The target is an acyl carrier protein from Hymenobacteraceae.

Target sequence: MYDVSSLVRFELARLISKRRQKDLSQVLYSSSFSQLELGLVDVIDLLFEIEQQYFIHVPDKYLVHSLEDVVSLICGNSAPEPFSYQSSAAGKALCF

Starting nanobody, numbered sequentially along its chain: QVQLQESGGGLVQAGDSLRLSCTTSGSGFVIIVMGWFRQAPGEEREFGASITLLGSTLYADSVKGRFTISRDNAKNTVYLQMNSLKAEDTAVYYCAAAVIVLGGGRRRANYWGQGTQVTVSS

Here is the predicted structure of the unmutated complex.
């Protein structure tokens, strides 16, 4: 089962993989940008693009250390209970 | 507020194709995921397909290879192209959106359309 945060996380991971020429699984399984050998300037550059693409504002970019931090900035807090779904015959589901 | 309007449903024969449209209206939000869900009589609403703001797609296995989700940002419209339709695809199809409401803090909200009936006869 996938939720909105997981979809955004995967999309961001692909963006980072493409922009910084990192393996996609390396991006997905790293716990921080420093594990990806991305320095402060690299992260700030990525965040400027992400701000434009997702229409968000990140004032203290130097405090953003991980993919998970960016997902939280994009997806916000608390949403209505998503469409409840135990499983499909296809094995994939999206929860909002 | 976000409003979603589905169109394109109808009665078709097995093997036919049909294209659904979902047009969004309103302001003050960013849509981060759009999706199509469906509900057959007596069953729970189930996921069909979704597309993210930057274009990444996800499909339920029951429709993968037959359905294609796409979008036209200039028209604020998401499409579901349904090919090789089967009787099992008969359902009310709902468009849904996960959004971030702009202004104030970051607040996620979900919106649903009214649904459009798709009926596939054998």

All structures and binding effects described here are computed, not measured.

The first mutant, L53R/L54R/A96W, changes two CDR2 leucines and a CDR3 alanine. L53 touches target Y54, L54 contacts target E11, Q53 and Y54, and A96 meets target F96. It is predicted to bind far worse, with no reliable pose. Added charge or bulk could be responsible.

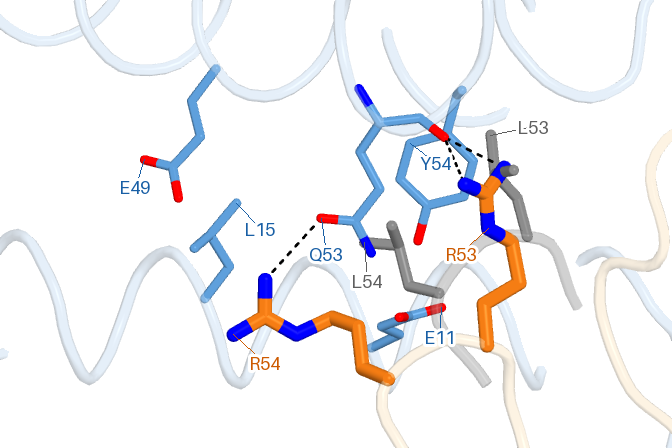
L53R and L54R near target E11, Q53 and Y54, with old side chains gray, new ones orange and target residues blue. Each close-up shows one of several predicted models, with close polar atoms joined by dashes; some don't hold up in repeat predictions, and the text doesn't count them.

I32L alters a CDR1 residue that rests on target V4. The mutation is predicted to strengthen binding. Leucine keeps that contact and adds target Y54 and C75, so its different branching probably fits this hydrophobic patch better. I32L is carried forward.

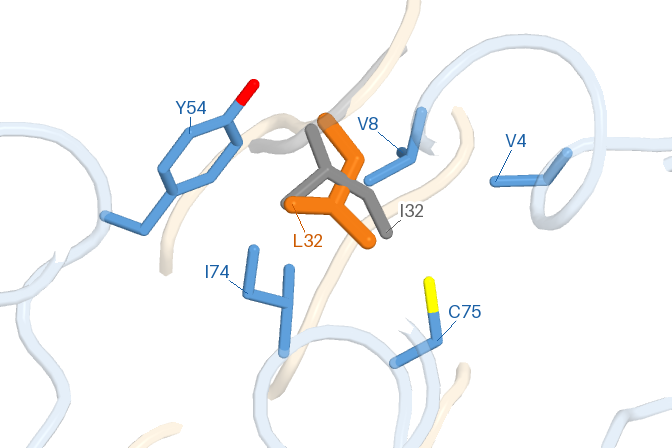
I32L beside target V4, Y54 and C75.

In S50D/A96L/R106M, CDR2 S50 only grazes target L7 and L94, A96 touches target F96, and CDR3 R106 contacts target I56 and hydrogen-bonds to the backbone of F55 and I74. The modelled interaction gets much weaker, and placement becomes uncertain. Charge near leucines, crowding and lost hydrogen bonds are all possible causes.

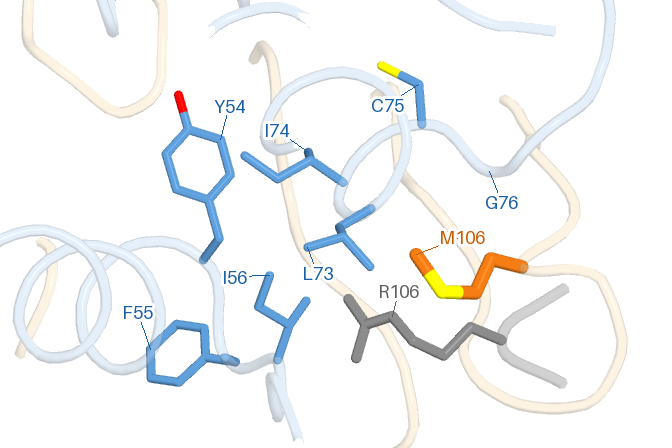
R106M near target F55, I56 and I74.

G35Y/R106N/R108K replaces CDR1 G35, which brushes target F96, along with R106 and CDR3 R108, which lies against target V4, C75, A79 and P80. This mutant ranks higher and becomes the best design so far. The pose shifts, and Y35 contacts target Y2, L7, A93 and L94, hydrogen-bonding to the backbone of Y2 and A93. N106 makes little contact, while K108 meets target F96. Tyrosine plausibly fills space that glycine left empty, though the three contributions cannot be separated.

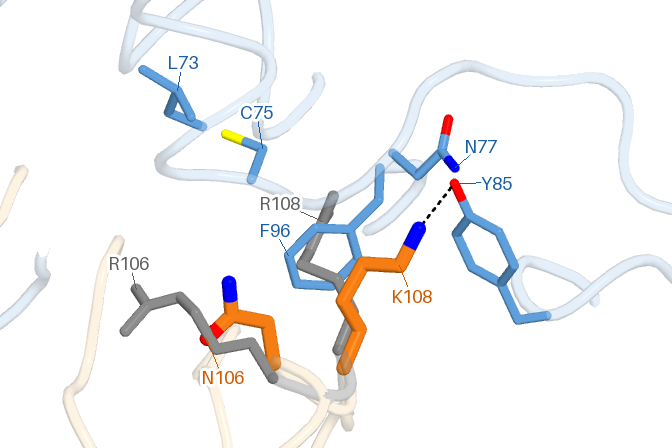
R108K and R106N near target L73, C75 and F96, with the old binder laid onto the new pose.

L32Y/Y35F/S50R changes L32, now against target V4, Y54 and I74, together with the hydrogen-bonding Y35 and S50, which skims target L7. The combination is predicted to diminish binding sharply and yields no dependable pose. The missing hydroxyl at 35 or the larger side chains at 32 and 50 may be responsible.

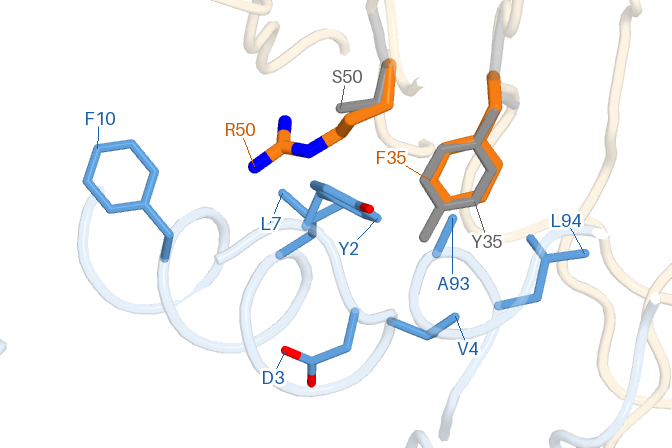
Y35F and S50R near target Y2, L7 and L94, overlaid on the earlier pose.

Y35R alone replaces the tyrosine lying among target Y2, L7, A93 and L94. It ranks far lower, and the complex cannot be modelled with confidence. A flexible, charged side chain is probably a poor substitute for a ring in these largely nonpolar surroundings.

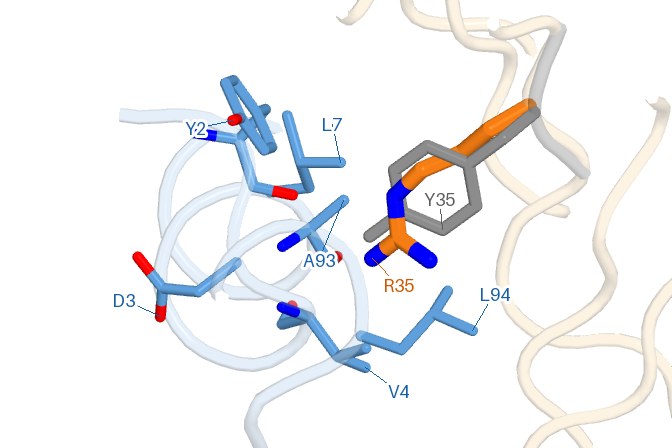
Y35R among target Y2, L7, A93 and L94, overlaid on the earlier pose.

S56Y changes a CDR2 serine that only just reaches target E11 and R14. It is predicted to boost binding and is retained. Y56 lies against target L7, F10, E11 and R14, and binder K108 gains a hydrogen bond to the backbone of target I74. The ring likely covers a stretch of helix that serine is too small to span.

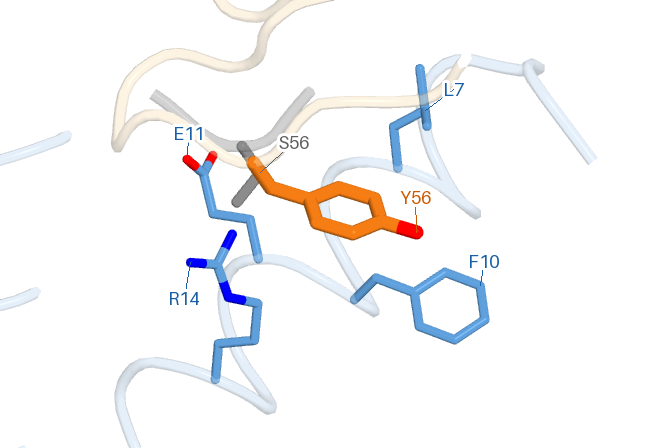
S56Y beside target L7, F10, E11 and R14.

Y35V/L58V/A98L alters Y35, which contacts target Y2, L7 and L94, plus CDR2 L58 on target Y2 and L7 and CDR3 A98 on target V4 and F96. Predicted binding is much weaker, with no trustworthy pose. The valines may leave gaps, or the leucine may crowd its site.

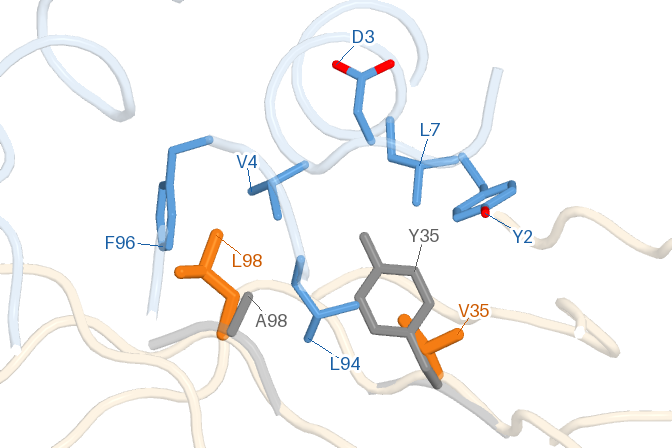
Y35V and A98L near target Y2, V4, L7 and F96, overlaid on the earlier pose.

Y35G/Y56S/K108R restores three starting residues, replacing both interface tyrosines and a lysine that touches target C75, S78 and F96 and bonds to the I74 backbone. The mutant is predicted to bind far worse than the best design so far. The pose moves, G35 and S56 make only marginal contact, and R108 meets target V4 and C75. Binder F37 and F47 also lose target Y2. Reduced aromatic packing is a likely contributor.

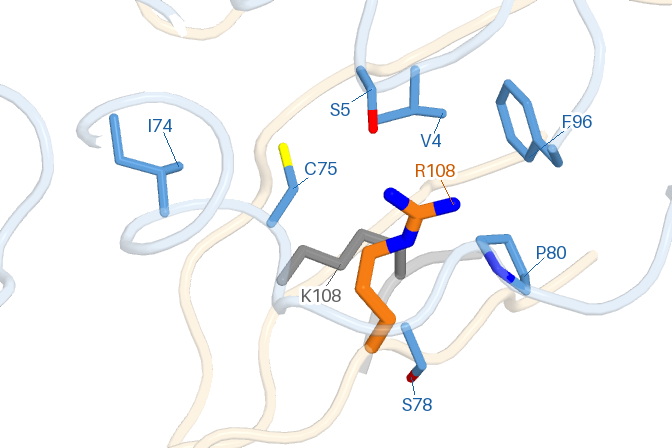
K108R near target V4, I74, C75 and F96.

N110D alters a CDR3 residue that touches target L94 and hydrogen-bonds to its backbone. Predicted binding is essentially unchanged, and the mutation is not kept. Aspartate preserves both interactions, probably because its shape resembles asparagine's, although binder K108 loses its bond to target I74.

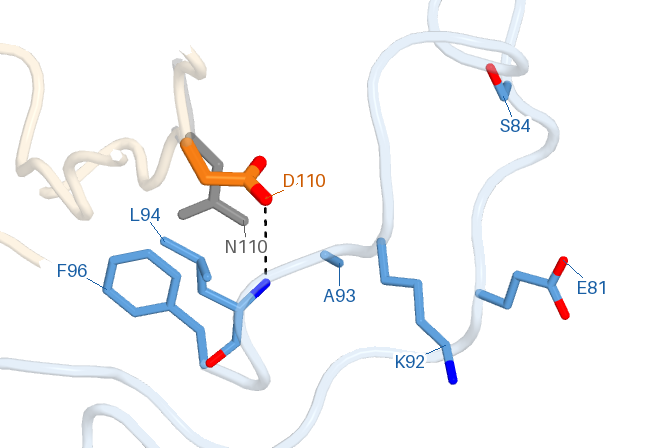
N110D near target K92, L94 and F96.

V30L/Y56S/A98L changes CDR1 V30, which touches target F55, along with Y56 on the target helix and A98 against target V4 and F96. It ranks far lower and lacks a well-defined pose. Losing the ring at 56 probably matters, but either leucine could also interfere.

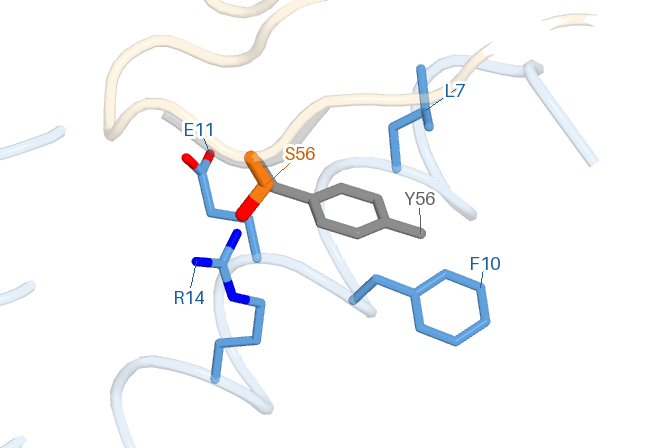
Y56S beside target L7, F10, E11 and R14, overlaid on the earlier pose.

Y56N singly replaces the ring covering target L7, F10, E11 and R14. The modelled interaction gets far weaker, and no reliable pose emerges. Like serine, asparagine is small and polar, which suggests that this site favors a broad packing surface over hydrogen-bonding ability alone.

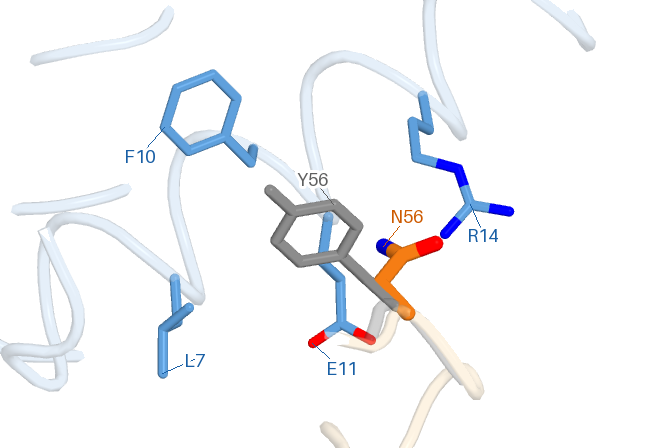
Y56N beside target L7, F10, E11 and R14, overlaid on the earlier pose.

Y35F/R107P/Y111F changes Y35, bonded to the target Y2 backbone, and two CDR3 residues: R107, which touches target A79, and Y111, which has no stable contact. It is predicted to weaken binding greatly. F35 contacts target L7 and F83 but loses Y2 and L94, P107 has no lasting contact, and F111 grazes target F83. The tyrosine hydroxyl may be important, although proline could also distort the loop.

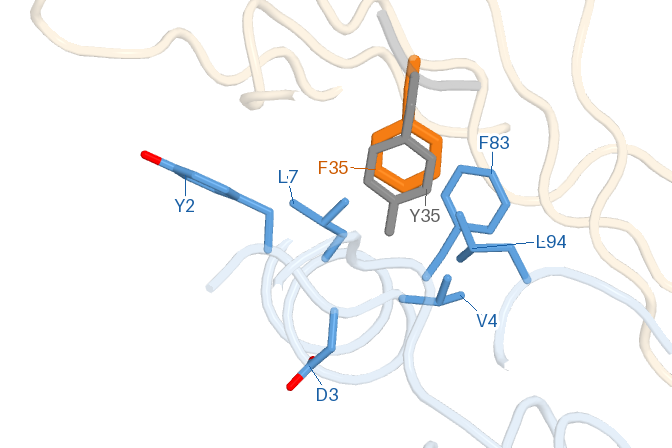
Y35F near target Y2, L7, F83 and L94.

L53Y replaces a leucine that rests on target Y54 and hydrogen-bonds through its backbone to target E11. The mutant is predicted to bind much worse. Y53 makes only glancing contact with target E11, Q53, Y54 and F55, and binder K108 loses its bond to target I74. The ring may be too bulky to let CDR2 sit closely.

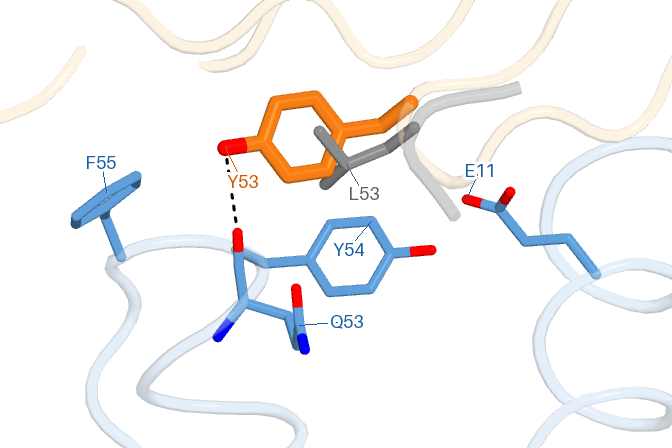
L53Y near target E11, Q53, Y54 and F55.

K108Y replaces the lysine that contacts target C75, S78 and F96 and bonds to the I74 backbone. It ranks lower. Y108 meets target V4, P80 and F96 without that bond, while binder Y35 and N110 lose interactions with target L94. The rigid ring may disturb neighboring contacts that the slender lysine allows.

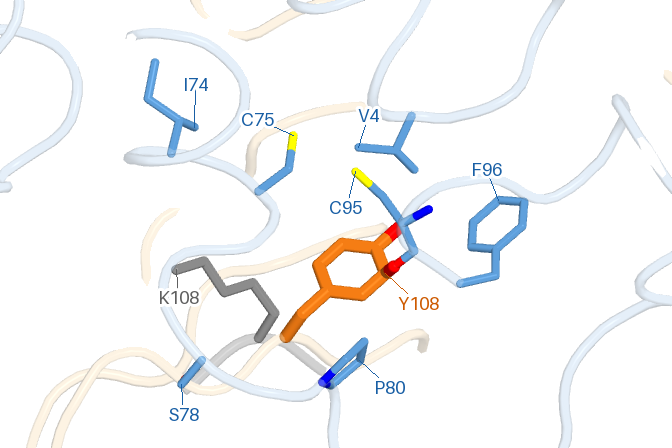
K108Y near target V4, I74, P80 and F96.

L58Q changes the leucine lying against target Y2 and L7. It is predicted to diminish binding greatly, leaving the pose uncertain. A polar amide probably suits this hydrophobic contact poorly despite its similar size.

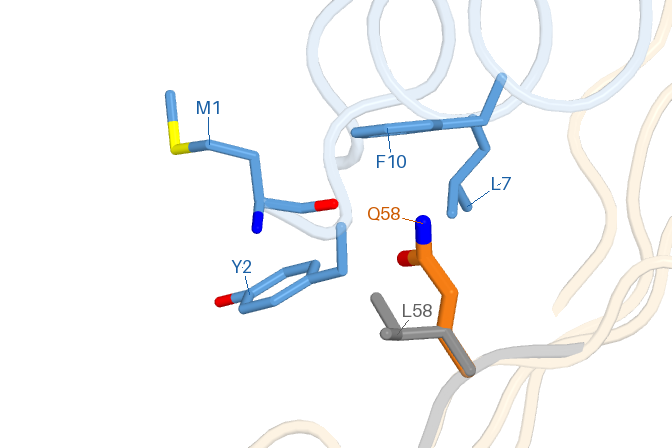
L58Q beside target Y2 and L7, overlaid on the earlier pose.

The best design overall is I32L/G35Y/S56Y/R106N/R108K. It has a confidently modelled interface and is predicted to bind far better than the starting nanobody.

Final sequence: QVQLQESGGGLVQAGDSLRLSCTTSGSGFVILVMYWFRQAPGEEREFGASITLLGYTLYADSVKGRFTISRDNAKNTVYLQMNSLKAEDTAVYYCAAAVIVLGGGNRKANYWGQGTQVTVSS

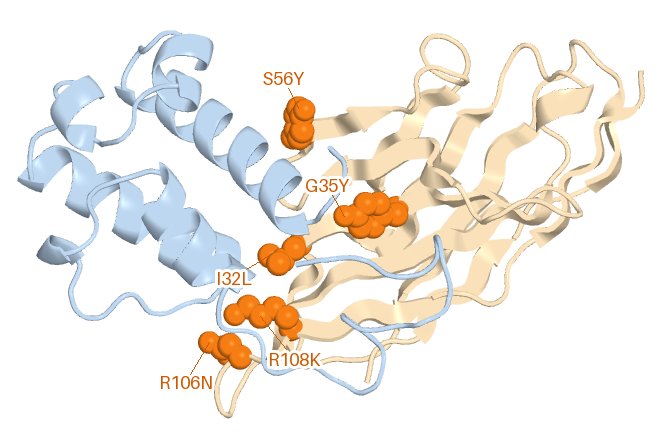
The final complex, with the target pale blue, the binder pale orange and side chains differing from the start as orange spheres.

The predictions favor a binder that covers the target's hydrophobic surface and secures it with a few hydrogen bonds. Binder Y35 packs among target Y2, L7 and L94 and bonds to the Y2 backbone, while binder Y56 spans target L7, F10, E11 and R14. Leucine suits binder position 32 against target V4, Y54 and I74, position 53 against Y54, and position 58 against Y2 and L7. Binder residues 52 to 55 supply hydrogen bonds to target E11. In CDR3, lysine at 108 is preferred to tyrosine and reaches the target I74 backbone, while asparagine or aspartate at 110 serves the target L94 backbone.

Single mutations argue against arginine at binder position 35, asparagine at 56, glutamine at 58 and tyrosine at 53. Enlarging binder A96 or A98 also appears unfavorable, though those changes occur only in combination with others.